An antibody binding this site on an HNH domain-containing protein from Aerococcaceae has a mixed surface to satisfy. Hydrophobic strand residues sit beside glutamates, while the surrounding loops offer amides, positive charges and backbone groups that need partners once water is displaced. All structures and outcomes here are computed predictions, and none has been checked by experiment.

The target: MKYSNPYYRKIKNTYPLLVSCQHCKQAIALYQKGGRGNLIKLQVPRIIEAEFDLTNLANALLCPNCQQQLGSLADYRGNPTYFLLRGMTHSKRIR

The starting antibody Fv: VH: EVQLVESGGGLVQPDGSLRLSCAVSGYSILDKDPWNWIRQTPGKGLEWVASVSPKGKTRYNPSVKGRITISRDGSKNTFYLQMNSLRAEDTAVYYCAKDEILSGGATFGVWGQGTLVTVSS VL: DIQLTQSPSSLSASVGDRVTITCRASKSIYFLYINRLNWYQQKPGRAPKLLIYAASNLLSGVPSRFSGSGSGTDFTLTISSLQPEDFATYYCQQRVGLPVTFGQGTKVEIK

Modelled complex:
């Protein structure tokens, strides 16, 4: 299910990263990643497209397919951000 | 190795009720993938009816919402379709199917053989 | 709802012919870098069987004469050299929107 992102902001010097559920392999979001480190903070304004509701941010990020919890909502530098649980997601750079 | 077997079809009167069962072997219905009912008629072809996730989240086609309930029993590795207030247009072969995630997207990867529901006129 | 329209509704062809079936979606079904279109084969008295996922990926065990192509709203299933066992009805199916929807089907018959 495609959801619009009211928080969306185009961020310079980023690359598209496809984020998927590690448990069931469902594609979750397309994300503007900056830097070379592992994705830990899924900042909502950086999400390009998502398979979960971005208009009403739930406190728990659940995989829309298997319902495993992937992260928790918190503030990060003034932005709504899903802090990802260790080992619950997989990321792949997209061209 | 994953097998799905539907049962509970048959002849039912209009405005009647019927419960279909899908017995699953070779995979736990509580594991990672949703379970579905899909029906088929000559007039409407294939129509997705309902799904239930391993954690119990249900989804319905709007065409059947309010009359049809999907449920599951993990101890029997079986999920169900309860159909109420049946109408002639509910006459169909009912399949159960397992979701399979391939290339990050969902498919109906494994199907049962189908069970016929006939709503008499 | 996302409607899928297949063309043709039926066709007759000879063994060895190239067969092309189209599926048109009422809205784009490209999402998260995936064309969310699947193709199924159904023989009489049997359940549908998945052939192609994500528009163009052939399921393991499906003969290589089957192929899928297309993007966005327009998709094609091709059988490069029709075999006797390919007589069936073929369905496209989208998995972007709810409800999940199927095309009306294309029946392939031998002349």
């Amino acid at each position: 299910m495609k959801y619009s992102n009211p928080y969306y902001r185009k961020i310079k010097n980023t690359y598209p990263l496809l984020v998927s559920c590690q448990h069931c392999k469902q594609a979750i979001a397309l994300y503007q990643k900056g830097g070379r480190g592992n994705l830990i903070k899924l900042q909502v304004p950086r999400i390009i497209e998502a398979e979960f509701d971005l208009t009403n941010l739930a406190n728990a990020l659940l995989c829309p397919n298997c319902q495993q919890q992937l992260g928790s909502l918190a503030d990060y530098r003034g932005n709504p951000t899903y802090f990802l649980l260790r080992g619950m997601t997989h990321s792949k750079r997209i061209r | 190795e994953v097998q799905l077997v539907e049962s509970g079809g048959g002849l039912v009167q209009p405005d009647g009720s019927l419960r279909l069962s899908c017995a699953v072997s070779g995979y736990s219905i509580l594991d990672k993938d949703p379970w579905n009912w899909i029906r088929q008629t000559p007039g409407k072809g294939l129509e997705w009816v309902a799904s239930v996730s391993p954690k119990g989240k249900t989804r319905y086609n709007p065409s059947v919402k309010g009359r049809i309930t999907i449920s599951r029993d993990g101890s029997k590795n079986t999920f169900y379709l309860q159909m109420n207030s049946l109408r002639a247009e509910d006459t169909a072969v009912y399949y159960c199917a397992k979701d399979e995630i391939l290339s990050g997207g969902a498919t109906f990867g494994v199907w049962g053989q189908g069970t016929l529901v006939t709503v008499s006129s | 709802d996302i409607q899928l329209t297949q063309s043709p509704s039926s066709l007759s062809a000879s063994v060895g012919d190239r067969v092309t079936i189209t599926c048109r979606a009422s809205k784009s079904i490209y999402f998260l870098y995936i064309n969310r279109l699947n193709w199924y084969q159904q023989k009489p008295g049997r359940a549908p069987k998945l052939l192609i996922y994500a528009a163009s990926n052939l399921l393991s065990g499906v003969p290589s004469r089957f192929s899928g192509s297309g993007s966005g709203t327009d998709f094609t299933l091709t059988i490069s050299s029709l075999q006797p066992e390919d007589f069936a009805t073929y369905y496209c199916q989208q998995r972007v929107g709810l409800p999940v929807t199927f095309g009306q089907g294309t029946k392939v018959e031998i002349k």

Binder residues are marked HC (heavy chain) or LC (light chain), and unmarked residues belong to the target. Numbering is sequential along each chain. Each step mutates the best design so far, called the reference.

## Step 1

Scoring HC R59L with HC I101M suggests far poorer binding. HC R59 only grazes P64, while HC I101 rests against K25 and N65. Flexible methionine may fit there less well than branched isoleucine, but the variant has no reliable pose to inspect.

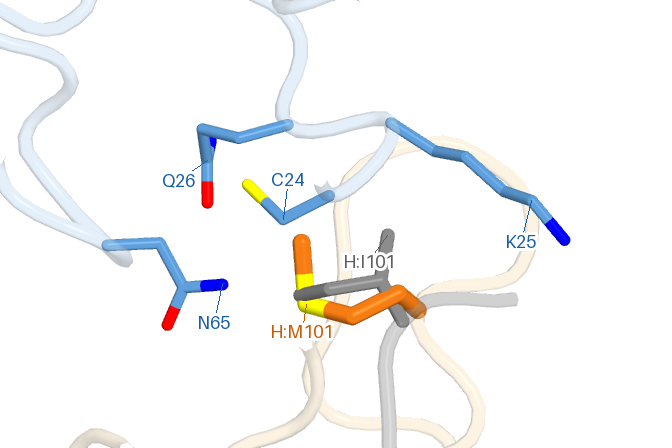
HC I101M near K25 and N65, with the old side chain gray, the new one orange and target residues blue. These views use one predicted model apiece and draw its polar contacts as dashes; some don't hold up in repeat predictions, and the text doesn't count them.

## Step 2

HC I101L with LC L32E greatly weakens predicted affinity and leaves the pose uncertain. In the reference, LC L32 lies across A27, I28, A29, L30 and E49. Glutamate would put a charge on this largely hydrophobic patch, next to another acid.

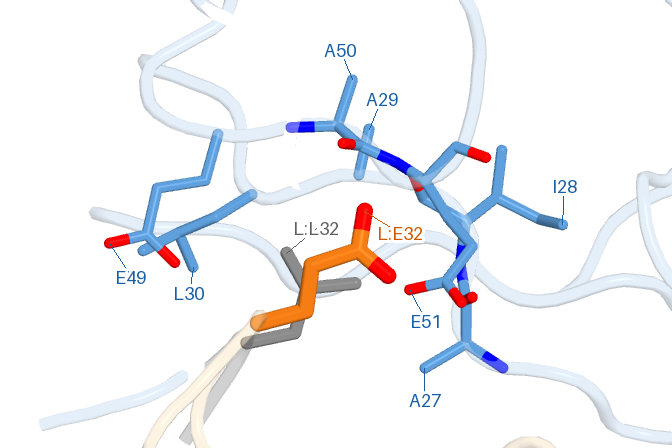
LC L32E laid onto the reference pose, near A27 to L30 and E49.

## Step 3

The mutations are HC G104D and LC R36A, and the modelled hold is much looser. HC G104 normally hydrogen-bonds to Q26 and A27 through its backbone, and LC R36 forms a salt bridge with E51. Alanine cannot make that bridge, though without a dependable pose either mutation could be responsible.

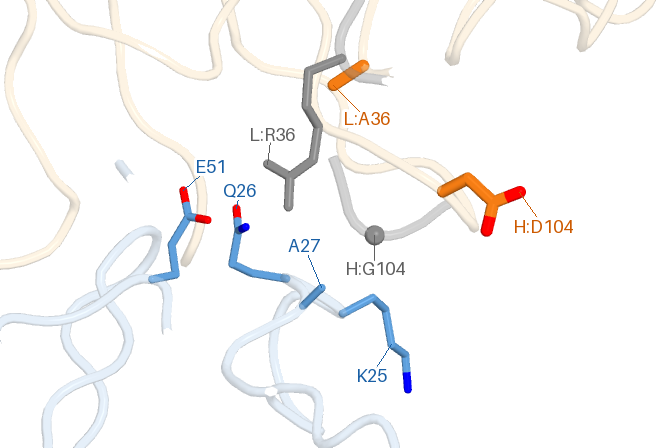
HC G104D and LC R36A laid onto the reference pose, near Q26, A27 and E51.

## Step 4

For HC I101T with LC F31Y, the computed verdict is strongly detrimental, with no settled pose. Threonine offers K25 and N65 less hydrophobic surface. Tyrosine adds a hydroxyl to a ring already touching M1, K2, E49, A50 and E51, and may crowd it.

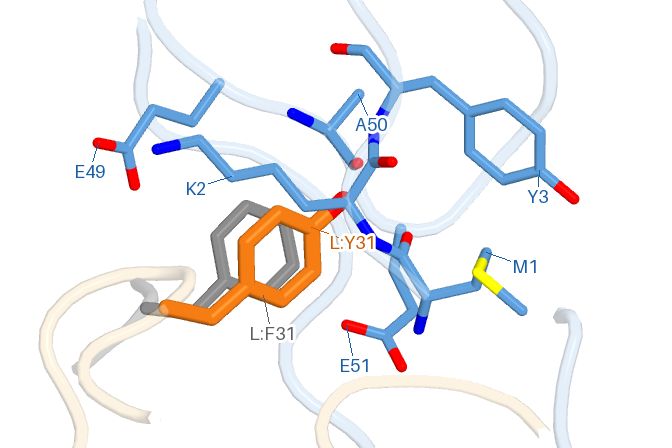
LC F31Y laid onto the reference pose, near M1, K2 and E49 to E51.

## Step 5

Scoring HC P34I with LC F31G suggests much poorer binding, and the variant cannot be placed reliably. The proline against N65 goes, as does the aromatic ring. Losing proline and gaining glycine may also loosen two binding loops at once.

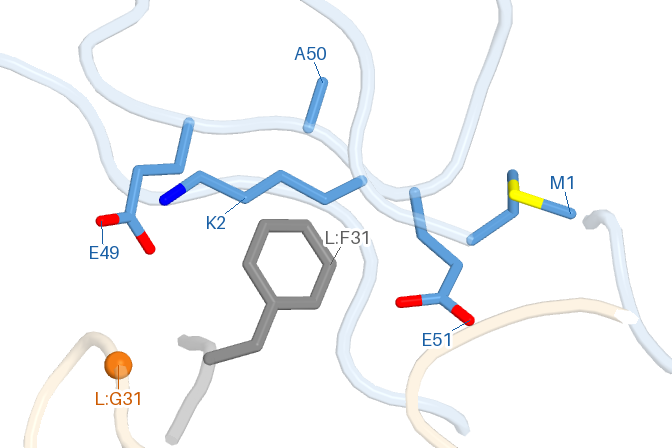
LC F31G laid onto the reference pose, near M1, K2 and E49 to E51.

## Step 6

HC K55S with LC G97W sharply weakens predicted affinity. Serine may be too short to replace lysine against Q67, and tryptophan adds great bulk where glycine just brushes M1. No clear pose emerges to test either idea.

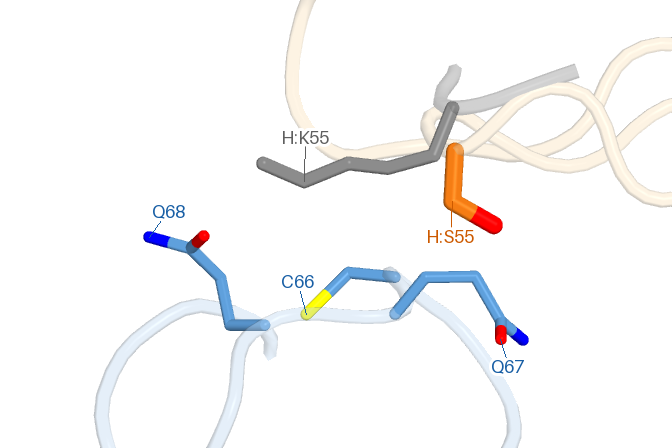
HC K55S laid onto the reference pose, near C66, Q67 and Q68.

## Step 7

With HC S53N and LC R36N, the expected hold is far looser and the pose unresolved. HC S53, at the edge of N65 and Q67, gets a larger side chain. Neutral asparagine at LC 36 takes away the countercharge for E51, a plausible cost.

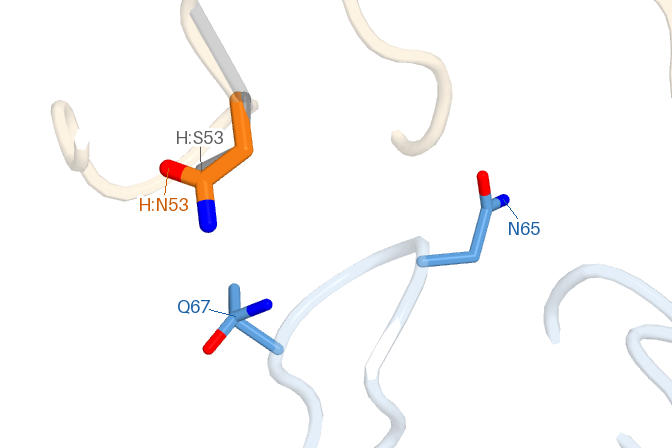
HC S53N laid onto the reference pose, near N65 and Q67.

## Step 8

The predicted verdict on HC G104R with LC L32P is strongly detrimental, with no trustworthy pose. Both original residues make backbone hydrogen bonds, LC L32 with E49. Proline lacks an amide hydrogen and restricts the backbone, so it probably disturbs both that bond and the leucine's packing.

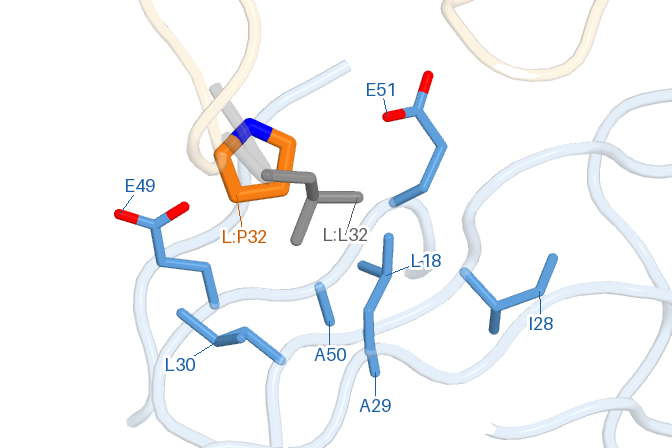
LC L32P laid onto the reference pose, near I28, A29, L30 and E49.

## Step 9

Scoring LC F31S with LC V96Y suggests better binding, and this variant replaces the starting design as the reference. Of the phenylalanine's contacts, serine keeps only K2. Tyrosine preserves the backbone hydrogen bond with M1 and adds packing against K2. Elsewhere, HC S53 gains a hydrogen bond to Q67, while HC G104 loses its bond to Q26. The ring at LC 31 is therefore dispensable, at least alongside LC Y96.

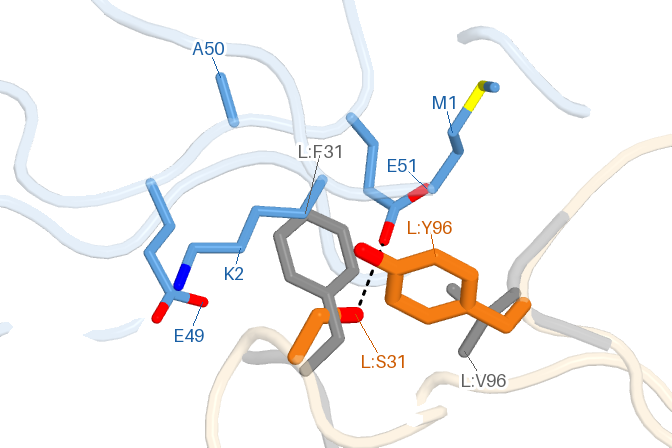
LC F31S and LC V96Y near M1, K2 and E49 to E51.

## Step 10

HC D31G with LC Y33R improves predicted affinity, and both mutations are kept. Arginine's long side chain retains the packing on L30 and I94, and it adds a hydrogen bond to the backbone of R95. HC 31 still only skims H23. The HC G104 bond to Q26 returns, and LC L32 trades L30 for L18. Arginine offers the more visible explanation, but its effect is not isolated.

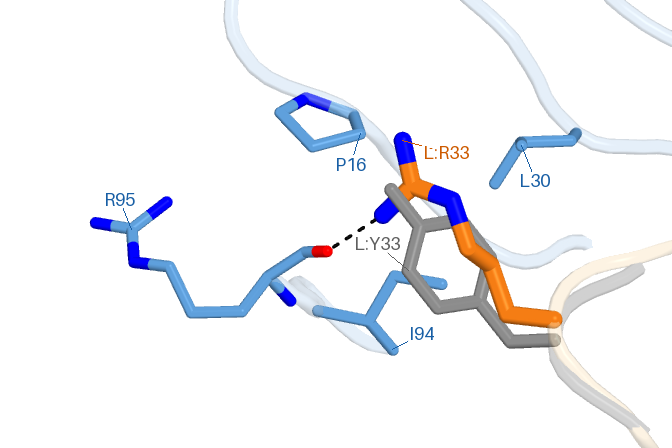
LC Y33R near P16, L30, I94 and R95.

## Step 11

The mutations are HC G104Y and HC A106P, and the modelled hold is far looser, with no reliable pose. HC A106 has no lasting target contact. Replacing glycine and adding proline nearby may restrict the loop that presents its backbone to Q26 and A27.

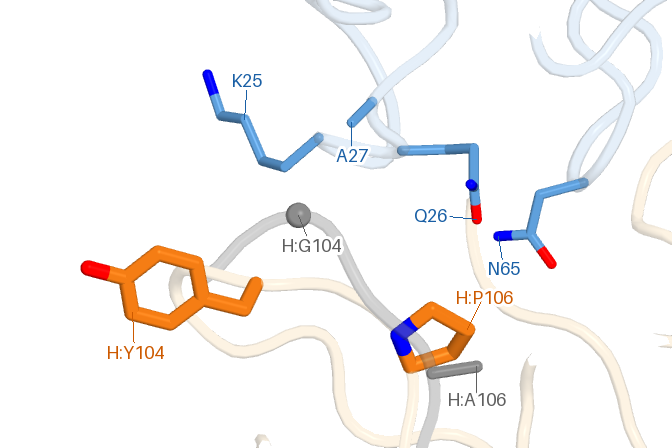
HC G104Y and HC A106P near K25, Q26, A27 and N65.

## Step 12

For HC S103G with LC R36K, the computed verdict is beneficial, giving a new reference. Lysine keeps the salt bridge with E51. LC L32 regains L30, and LC Y96 adds a hydrogen bond to the backbone of K2. HC 103 makes no steady contact before or after, so any contribution is probably indirect, perhaps through loop flexibility.

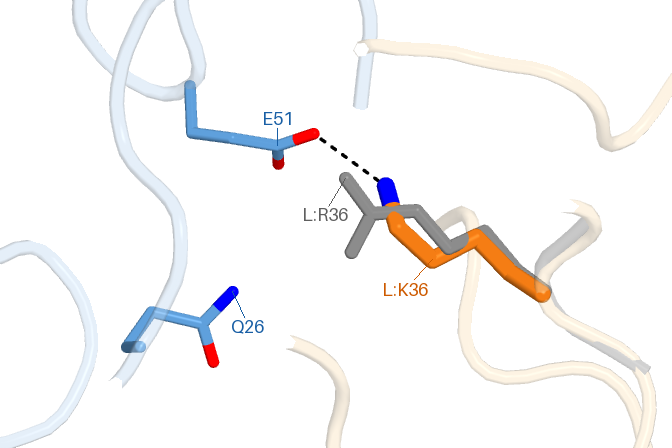
LC R36K near Q26 and E51.

## Step 13

Scoring HC G104Y with HC A106P on this new reference suggests poorer binding. This time a pose forms. Tyrosine touches L18, S20 and A27, keeping the backbone bond with A27 but losing the one to Q26, which proline merely brushes. HC I101 gains contacts, but HC P54 leaves C66, LC L32 leaves L30, and LC S31 loses a hydrogen bond to E51. The local gains seem to cost fit elsewhere.

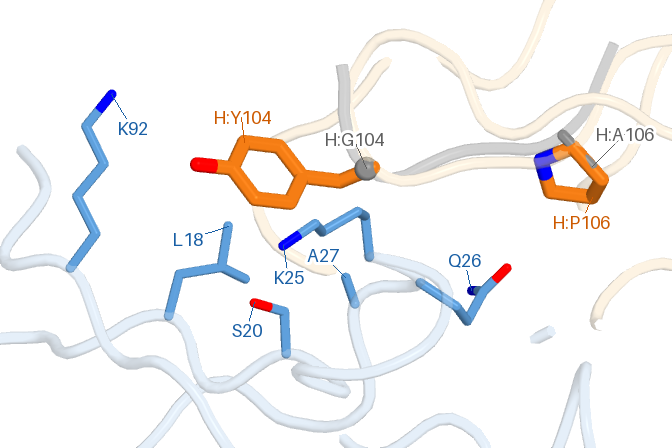
HC G104Y and HC A106P near L18, S20, Q26 and A27.

## Step 14

HC P34A with LC R33W greatly weakens predicted affinity. Alanine loses the proline's contact with N65. Tryptophan still packs against L30, I94 and R95, and it removes a positive charge that in the reference sits close to R95. That apparently harmless swap casts suspicion on the lost proline, without proving it.

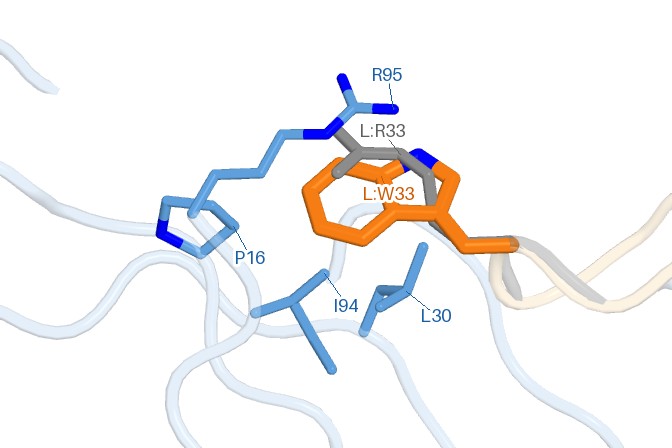
LC R33W near P16, L30, I94 and R95.

## Step 15

With HC I101P and LC R33Y, the expected hold is much looser and no clear pose emerges. Tyrosine reverses one of the step 10 mutations. Proline replaces the isoleucine lying against K25 and may distort the loop leading to HC G104.

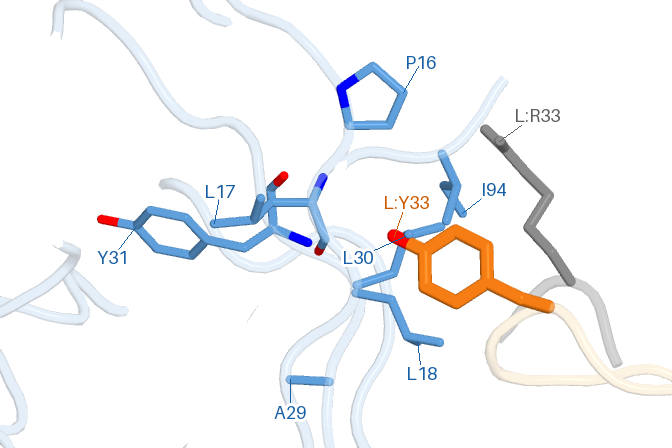
LC R33Y laid onto the reference pose, near P16, L30 and I94.

## Step 16

The predicted verdict on HC G31I with HC I101P is strongly detrimental. The new isoleucine makes a backbone hydrogen bond to H23, and proline touches both C24 and K25. However, HC K32 loses C24 and HC G104 loses its bond to Q26, consistent with loops shifting out of position.

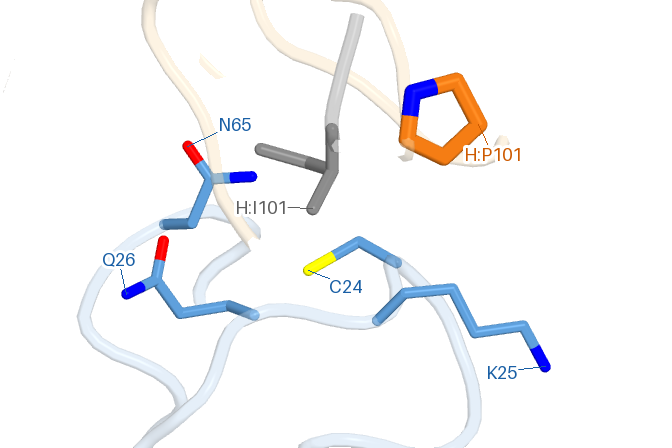
HC I101P near C24, K25, Q26 and N65.

## Step 17

Scoring HC G105L with LC Y96E suggests essentially unchanged binding, so the reference stays. Leucine finds no steady contact where glycine grazed Q26. Glutamate keeps the hydrogen bonds to the backbones of M1 and K2, but gives up the ring's packing and sits near the like-charged E51, which loses its bond to LC S31. The contacts do not explain why this costs so little.

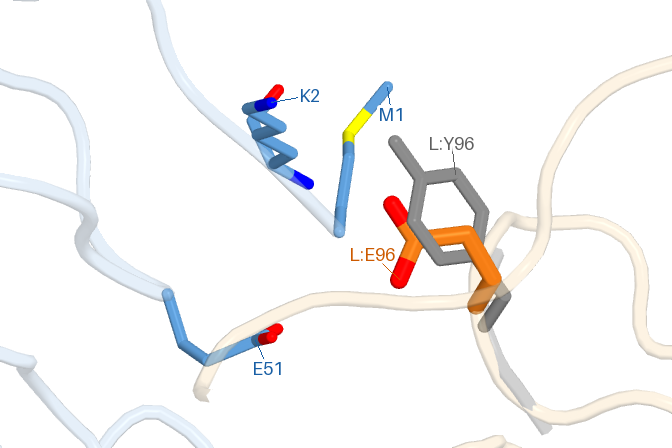
LC Y96E near M1, K2 and E51.

## What this target wants

The best design comes from step 12 and is predicted to bind far better than the start. It carries HC D31G, HC S103G, LC F31S, LC Y33R, LC R36K and LC V96Y.

Its sequence: VH: EVQLVESGGGLVQPDGSLRLSCAVSGYSILGKDPWNWIRQTPGKGLEWVASVSPKGKTRYNPSVKGRITISRDGSKNTFYLQMNSLRAEDTAVYYCAKDEILGGGATFGVWGQGTLVTVSS VL: DIQLTQSPSSLSASVGDRVTITCRASKSIYSLRINKLNWYQQKPGRAPKLLIYAASNLLSGVPSRFSGSGSGTDFTLTISSLQPEDFATYYCQQRYGLPVTFGQGTKVEIK

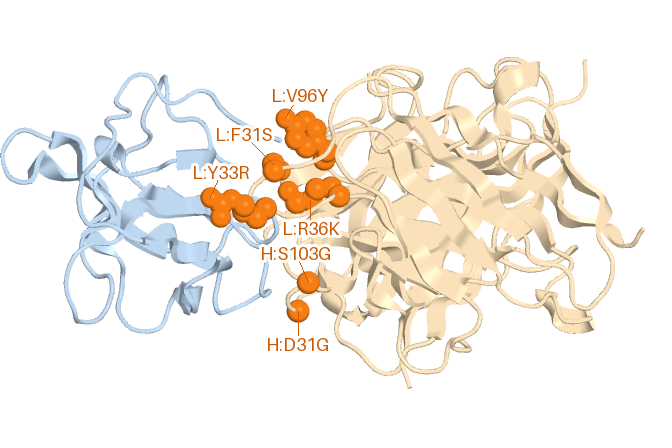
The final complex, with the target pale blue, the binder pale orange and side chains that differ from the start as orange spheres.

Because every mutation came with a partner, preferences at single positions are inferences. On the light chain, the predictions favor hydrophobic leucine at LC 32 against A27 to L30, and a positive charge at LC 36 facing E51. They favor arginine at LC 33, long enough to lie along L30 and I94, and small, polar serine at LC 31 beside E51. At LC 96, hydrogen bonding to the backbones of M1 and K2 may matter more than an aromatic ring.

On the heavy chain, they favor glycine at HC 104, whose backbone bonds to Q26 and A27, along with isoleucine at HC 101 against K25 and proline at HC 34 against N65. HC K32 covers H23 and C24, while HC S53, HC P54, HC K55 and HC K57 meet C66 and Q67.

The predictions argue against an acid or proline at LC 32, a neutral residue at LC 36, and replacing HC P34, HC I101 or HC G104. Extra local contacts appear not to pay when they disturb hydrogen bonds and packing across the rest of the site.